The target is the excreted virulence factor EspC (Type VII ESX diderm) from Nocardia.

Target sequence: MADTNETAKEFQRLAGEAAAGTLIIEYDAAERCAKWCDDYSAQLTSLSQRAKAMVFAESFGDLRSATTLGEKFATLAQGGPGSGSYTDAITKHQEILTAMADMYRKAGAAYKACDEATQLAVKQQTNKLD

Starting binder sequence: NDDTFNLEEIFDLLIDNPDEDFEIETSFSDDVSAKVEYDADDNELTLTIYSDDGITFSKTATVDIYDIEDLIMVLLELTEFFLYVLFVVILLKQ

Structure prediction before any mutation:
């Protein structure tokens, strides 16, 4: 389902500001946060796989009547929580994490570009004194 | 990783020990820490982000520990809150 992910779009916009030099984050902090976003995305993938296995096992182990079984199969067939709607939520959060990591990396690159420009300007002032 | 919340550890604690309180604390920098607390009596997870200069944000969510899908959704909501607040805190402290 291609539902709009407004949070991911906001971080995509902020990544554009970082690329334009209007959002600047100190390089080491920006790189740490980008790595955190990547690490959390990997954990969500692992957790998604575990949750799928546990939801499947739970649907057979938590039966009280034929009606309950029918409801669990209908839920799974219709895309309810046990059928993978939390998987769609995980995918949306991973889109947010991807957008955030990109934003952080661009903001850190903007910091380095600004710092390098400052260092060059200092060298140029020193060289003018010869 | 060593510097981040381990979501799988939180998930395991809730699944394996649903009647026990727990607390996990992680330092993300010299200045910023986060804590996850579970109150088993109320089935509440609380995430607190704080810095050594007194900035604090927290979010509490009720979790149905017998509904794996609800548990996942709660962890996702807390993770999104954490990442947004961490972004704000990083900007405020630079």
């Amino acid at each position: 389902m291609a539902d709009t992910n407004e949070t991911a779009k906001e971080f995509q916009r902020l990544a554009g500001e970082a690329a334009a030099g209007t959002l600047i984050i100190e390089y080491d902090a920006a790189e740490r946060c980008a790595k955190w976003c990547d690490d959390y995305s990997a954990q969500l993938t692992s957790l998604s796989q575990r949750a799928k296995a546990m939801v499947f096992a739970e649907s057979f182990g938590d039966l009280r009547s034929a009606t309950t079984l029918g409801e669990k199969f209908a839920t799974l067939a219709q895309g309810g929580p046990g059928s993978g709607s939390y998987t769609d939520a995980i995918t949306k959060h991973q889109e947010i994490l991807t957008a955030m990591a990109d934003m952080y990396r661009k903001a850190g690159a903007a910091y380095k570009a600004c710092d390098e420009a400052t260092q060059l300007a200092v060298k140029q002032q020193t060289n003018k004194l010869d | 990783n060593d510097d981040t919340f381990n979501l799988e550890e939180i998930f395991d604690l809730l699944i394996d020990n649903p009647d026990e309180d727990f607390e996990i604390e992680t330092s993300f920098s010299d200045d910023v820490s986060a804590k996850v607390e579970y109150d088993a009596d109320d089935n509440e997870l609380t995430l607190t982000i704080y810095s050594d200069d007194g900035i604090t944000f927290s979010k509490t969510a009720t979790v149905d520990i017998y509904d794996i899908e609800d548990l996942i959704m709660v962890l996702l909501e807390l993770t999104e809150f954490f990442l947004y607040v961490l972004f704000v805190v990083i900007l405020l402290k630079q």

All structures and binding effects described here are predicted by computation, and none has been measured in a laboratory.

The first variant changes E to R at position 8 of the binder and, compared with the starting design, produces equivalent predicted binding. This residue sits in the binder's first helix, where the glutamate donates its side chain to a hydrogen bond with the target's S46. Arginine also bonds to S46 and leans against the target's R50, bringing positive charges close together. Elsewhere, binder E80 stops resting against target H93. The extra contact may offset the repulsion. The starting design remains the parent, the best design so far and the one that receives the next mutation.

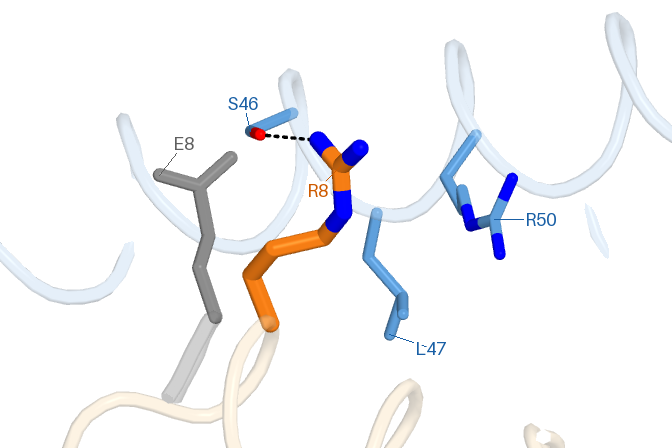
E to R at position 8 beside target S46, L47 and R50, with the old side chain in gray, the new one in orange and the target's residues in blue. Only one of the repeated predictions is pictured each time, with dashes for its possible hydrogen bonds; some don't hold up in repeat predictions, and the text doesn't count them.

Per the model, E to T at position 69 probably leaves recognition of the target intact. This position in the binder's second helix touches the target's Y86 with either side chain. Since the short, neutral threonine serves as well as glutamate, the contact does not seem to need a charge. The parent keeps E69.

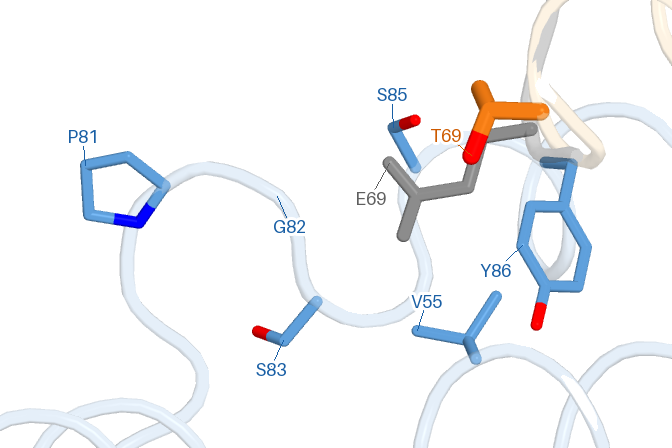
E to T at position 69, shown with target residues including V55, G82 and Y86.

The variant with F to M at position 11 is expected to keep the parent's affinity. In the binder's first helix, the phenylalanine lies across the target's L47, R50 and M54. Methionine maintains contact with L47 and R50 but lets go of M54. A flexible hydrophobic chain apparently covers enough of this patch to stand in for the ring, though with no gain, so F11 stays.

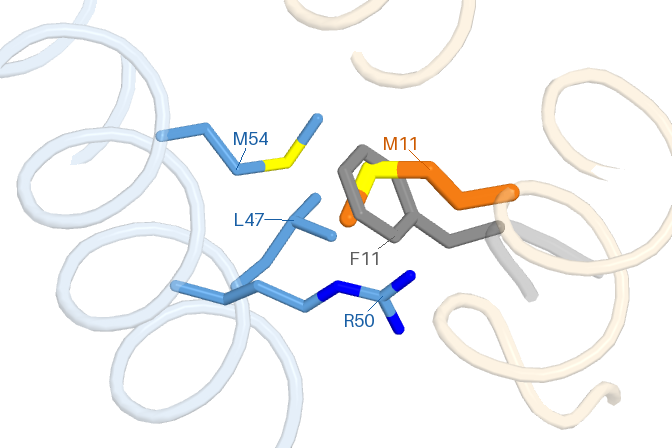
F to M at position 11, with target L47, R50 and M54.

With I to W at position 90, the binder's predicted hold on the target is much weaker. The isoleucine, near the end of the second helix, rests against the target's C33. Tryptophan touches C33 and also reaches target I25 and A29, but its neighbors pay for this. Binder L91 loses target I25, and binder Q94 loses its hydrogen bond to the backbone of target E26. The large ring probably crowds this end of the interface and displaces better interactions than it makes. The mutation is dropped.

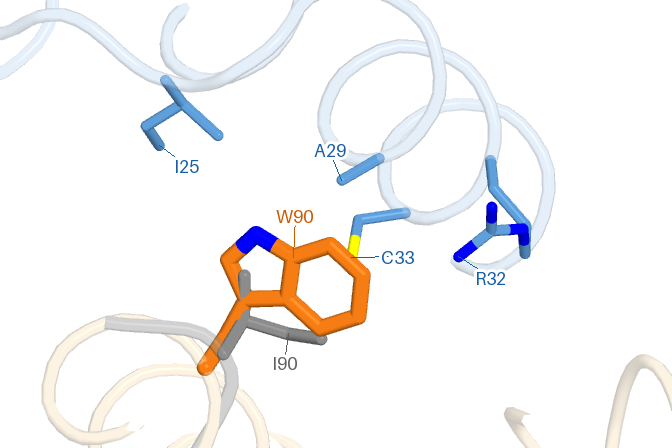
I to W at position 90, with target I25, A29, R32 and C33.

According to the structural model, Q to P at position 94 decreases binding to the target. The glutamine is the binder's last residue, and it forms hydrogen bonds with the backbone of I24 and E26 in a target loop. Loops often leave backbone groups available for such pairing. Proline has neither a polar side chain nor a backbone NH to offer, and it makes no lasting contact here. The loss of this terminal anchor is the likely cost, and the parent keeps Q94.

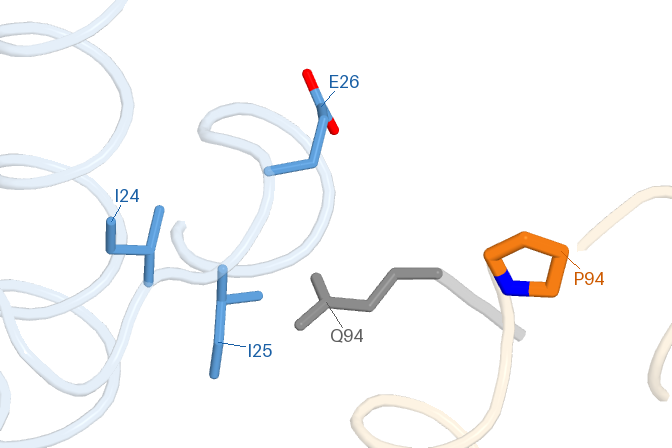
Q to P at position 94, next to target I24, I25 and E26.

Next comes F to R at position 87, and this binder is predicted to bind more weakly than the parent. The phenylalanine projects from the second helix into a hydrophobic pocket made of the target's F11, L14, M103 and Y104. Arginine retains only target F11. Binder L7 picks up target L47, but binder E80 no longer lies against target H93, and Q94 gives up its bond to target E26. A flexible, charged side chain is probably a poor match for a greasy pocket that the ring fits well. F87 is retained.

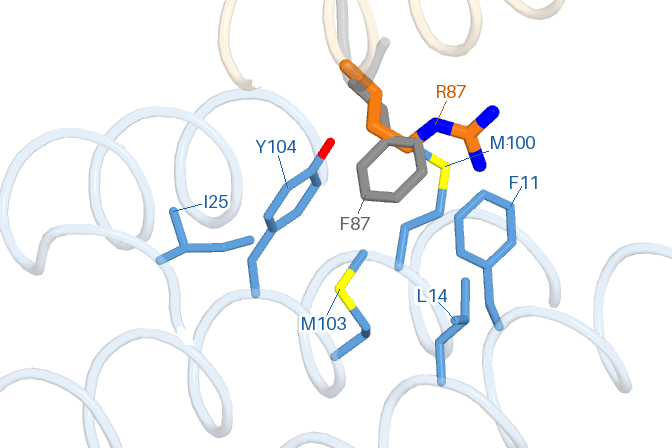
F to R at position 87, with target residues including F11, L14, M103 and Y104.

Changing E to P at position 80 produces looser predicted binding than the parent's. In the middle of the second helix, the glutamate forms hydrogen bonds with the target's T7 and H93. Proline still touches H93 but makes neither bond, and new contacts from binder L7 to target L47 and binder T79 to target Y40 do not compensate. The missing bonds need not be the cause. Proline also interrupts a helix's own backbone hydrogen bonding, so a likely explanation is strain in the helix that carries much of the interface. The parent is unchanged.

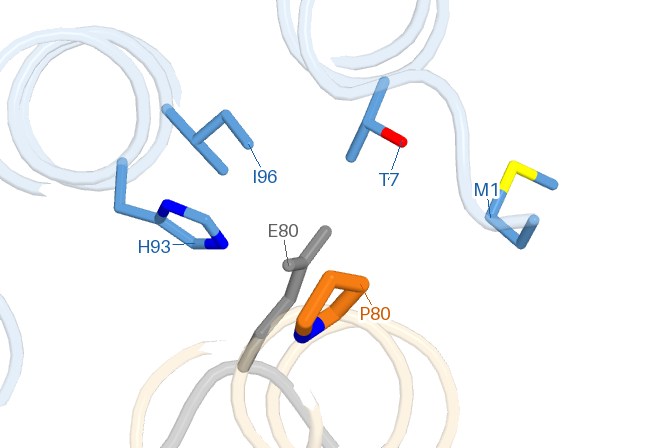
E to P at position 80, with target residues including T7, H93 and I96.

Per the model, F to W at position 87 impairs recognition of the target. Tryptophan touches the same pocket residues as phenylalanine, the target's F11, L14, M103 and Y104. Binder L7 gains target L47, while binder L91 comes away from target I25. The larger ring may fit only by shifting the end of the helix. Taken with the arginine result, this suggests that the pocket selects for size and shape as well as hydrophobicity, and phenylalanine stays.

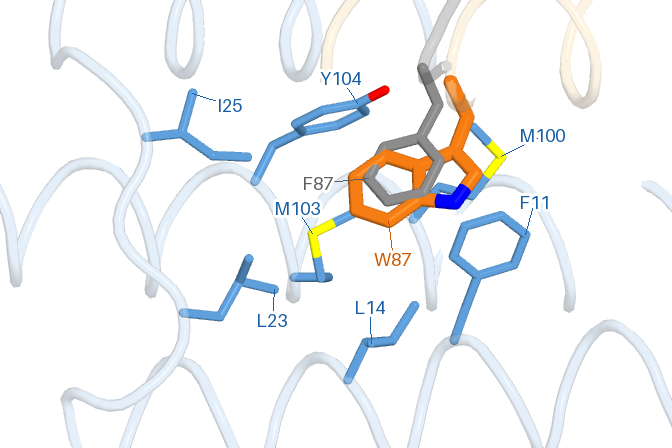
F to W at position 87, among target residues including F11, L14, I25, M103 and Y104.

The variant with L to W at position 91 is expected to lose affinity for the target. The leucine, one helical turn beyond F87, meets I25 in the target's loop. Tryptophan keeps that contact and adds target L23. Elsewhere, binder L7 reaches target L47 and binder Y84 bonds to target T7, while binder L83 separates from target Y40. These mostly added contacts do not readily explain the loss, although the extra bulk may change how the helix is seated. The parent keeps L91.

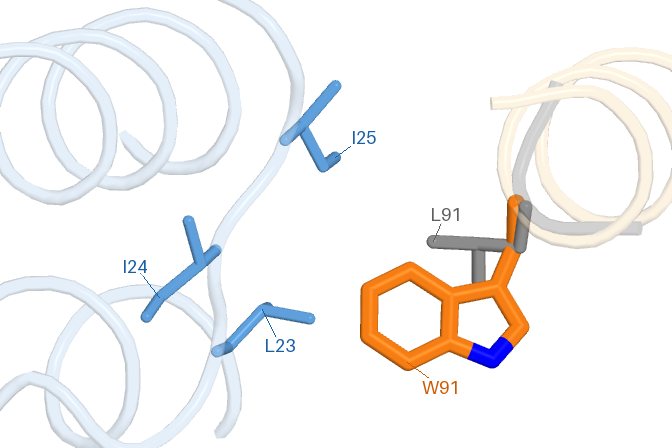
L to W at position 91, beside target L23, I24 and I25.

With E to V at position 8, the binder's modelled hold on the target is about the same. Valine cannot make the side-chain hydrogen bond to the target's S46 and instead nestles against target R50. As with arginine here, binder E80 stops resting against target H93. The bond to S46 thus appears to be replaceable, but with nothing gained, E8 stays.

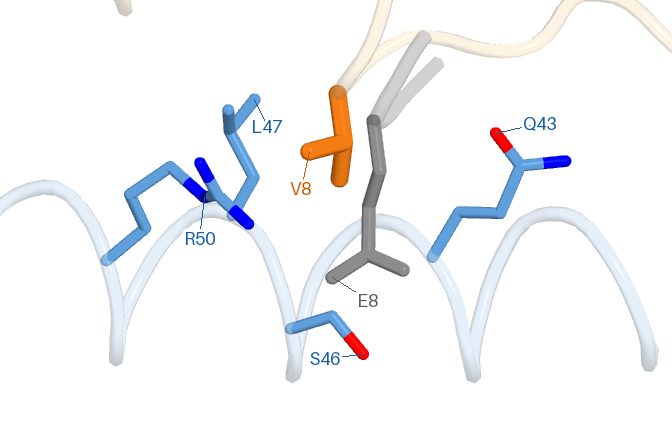
E to V at position 8, with target Q43, S46, L47 and R50.

According to the structural model, N to S at position 1 leaves binding essentially unaffected. The asparagine at the binder's tip only grazes the target's D39, and serine finds no consistent partner. Swapping small polar residues at a chain end plausibly matters little, and the mutation is not carried forward.

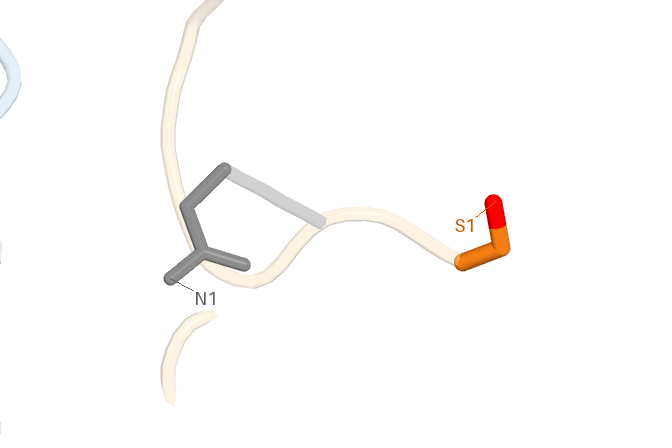
N to S at position 1, with the old binder overlaid on the new pose and no target residue near enough to be drawn.

The next variant has E to D at position 8, and it is predicted to bind about as strongly as the parent. Aspartate preserves the hydrogen bond to the target's S46 and forms a salt bridge with target R50. The pairing looks attractive, but salt bridges at a surface compete with water and often yield little. With acidic, basic and hydrophobic residues all performing alike, position 8 seems to be permissive. The parent keeps its glutamate.

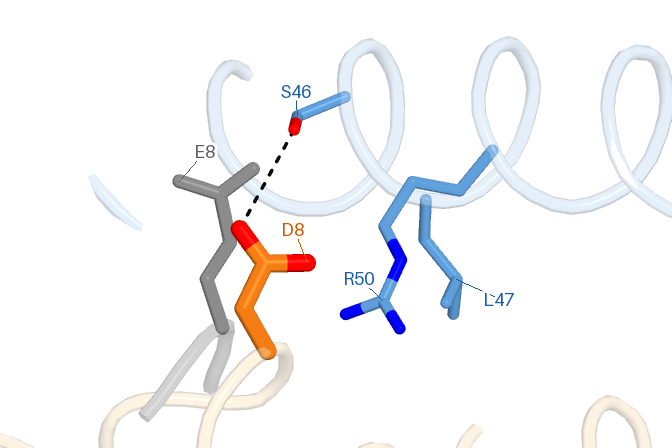
E to D at position 8, with target S46, L47 and R50.

Changing D to K at position 39 produces predicted binding equivalent to the parent's. This residue belongs to the binder's second strand, and neither side chain engages the target in a sustained way. The charge reversal is presumably too far from the interface to matter, and D39 stays.

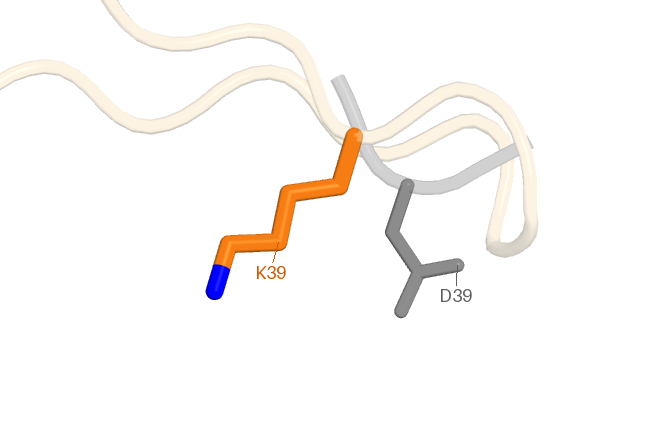
D to K at position 39, with no target residue close enough to show.

Per the model, F to P at position 28 enhances recognition of the target. The residue lies in a binder loop and rests against the target's W36 both before and after the mutation. Around it, binder T79 gains contact with target Y40, while binder F5 no longer lies against Y40 and binder L83 leaves target L97. This reshuffling does not by itself explain the gain. Proline rings do stack well on tryptophan, however, and a proline can stiffen a loop, so the smaller residue may give a better fit. This variant becomes the new parent.

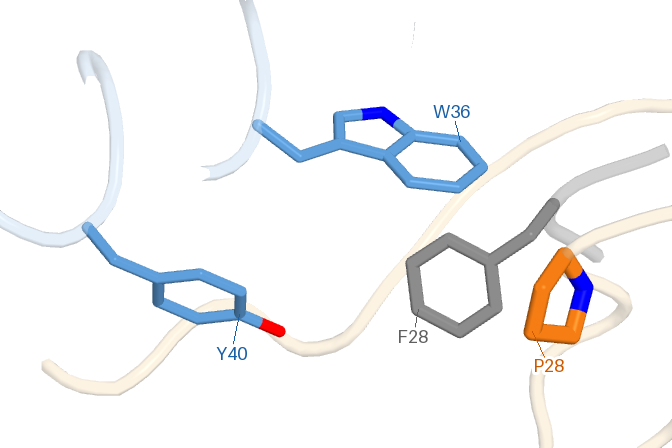
F to P at position 28, beside target W36 and Y40.

The variant with E to I at position 25 is expected to keep the affinity of this new parent. The position is on the binder's first strand and has no stable target contact with either residue. Farther off, binder L7 gains target L44, and binder E80 loses its hydrogen bond to target H93. Isoleucine generally suits a strand, but it has no target surface to bury here, and it is not kept.

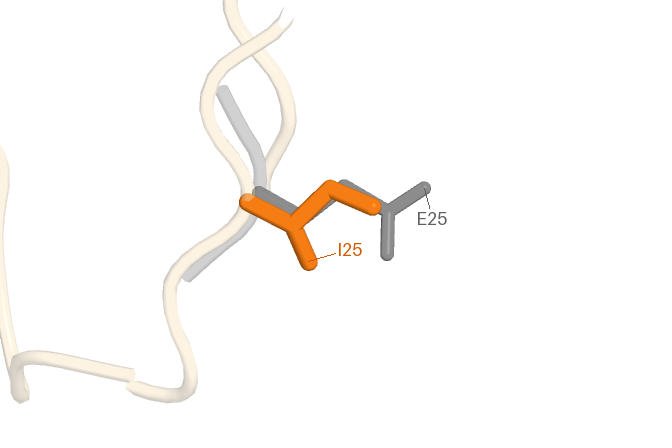
E to I at position 25, with no target residue within drawing range.

With Y to F at position 38, the binder's predicted hold on the target is essentially unchanged. The mutation removes a hydroxyl from a ring on the second strand, and neither version holds a contact with the target. A new backbone hydrogen bond between binder E8 and target Q43 brings no evident benefit. The parent keeps Y38.

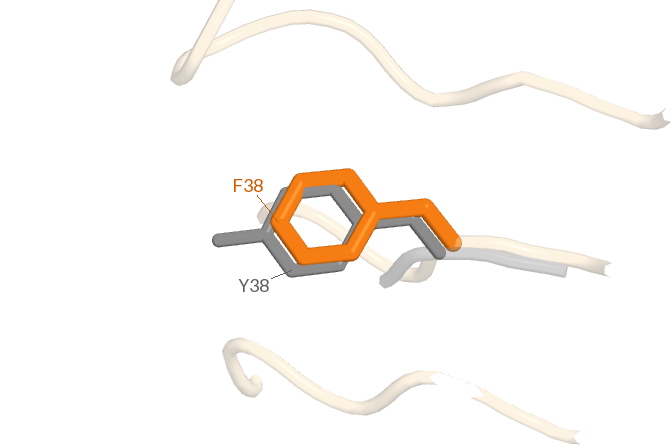
Y to F at position 38, with no target residue nearby to display.

According to the structural model, E to Y at position 80 leaves binding about where it was. Tyrosine gives up the glutamate's hydrogen bonds to the target's T7 and H93 and instead lies against target T7 and I96. Nonpolar contact can apparently substitute for those bonds, which supports the idea that proline's trouble at this position comes from its effect on the helix. E80 stays in the parent.

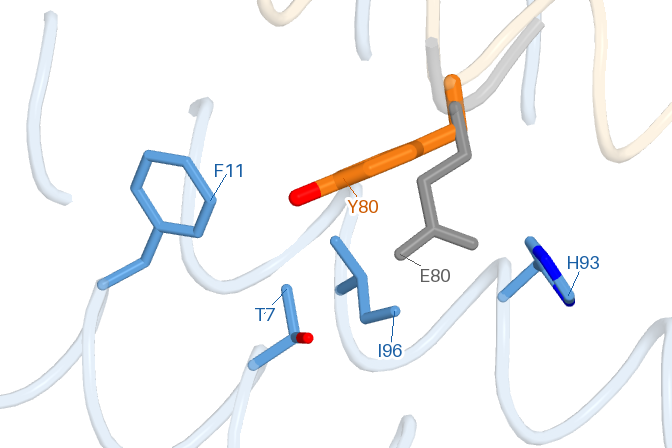
E to Y at position 80, with target T7, F11, H93 and I96.

With Y to I at position 84, the binder is predicted to bind more strongly than the parent. This residue sits in the second helix, about a turn before F87, and both side chains touch the target's F11. The only other change is that binder E80 loses its hydrogen bond to target H93, so the contacts offer no direct explanation. A compact, fully nonpolar side chain may simply sit better at the rim of the hydrophobic pocket. The mutation is carried forward.

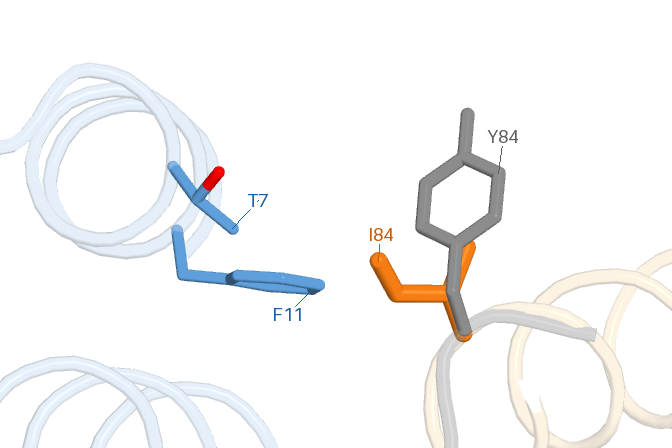
Y to I at position 84, next to target T7 and F11.

The best design overall combines F to P at position 28 with Y to I at position 84. Its predicted binding is far better than that of the starting design, and its interface is modelled with confidence.

Final binder sequence: NDDTFNLEEIFDLLIDNPDEDFEIETSPSDDVSAKVEYDADDNELTLTIYSDDGITFSKTATVDIYDIEDLIMVLLELTEFFLIVLFVVILLKQ

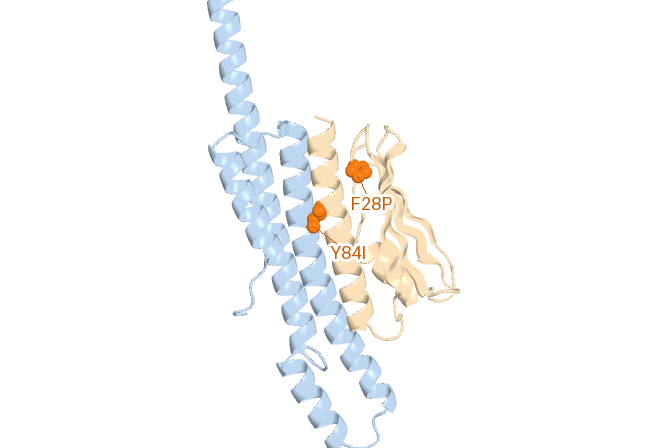
The whole final complex, with the target in pale blue, the binder in pale orange and the side chains that differ from the start as orange spheres.

For this target, the predictions favor a long binder helix with well-sized hydrophobic side chains laid along the target's helices. Binder I68, I72, M73 and L76 cover a stretch that includes target A51, M54, L44, A89, I90 and H93, and binder L83 and L86 meet target Y40, M100 and W36, although none of these positions was varied. Among those tested, position 87 prefers phenylalanine for the pocket of target F11, L14, M103 and Y104, with isoleucine beside it at 84. Positions 90 and 91 do better with isoleucine and leucine than with tryptophan, and 94 favors glutamine, which bonds to the backbone of the target's loop. Against target W36, proline is preferred to phenylalanine at binder position 28.

The binder's first helix supplies a hydrophobic residue at 11, either phenylalanine or methionine, and an aspartate at 12 that pairs with target R50. Positions 8 and 69 accept every substitution tried, 80 takes glutamate or tyrosine, and the changes at 1, 25, 38 and 39 make no predicted difference. The predictions argue against arginine in the hydrophobic pocket, tryptophan at 87, 90 or 91, and proline at 80 or 94. Throughout, they appear to reward a side chain that fits its site more than one that simply touches more of the target.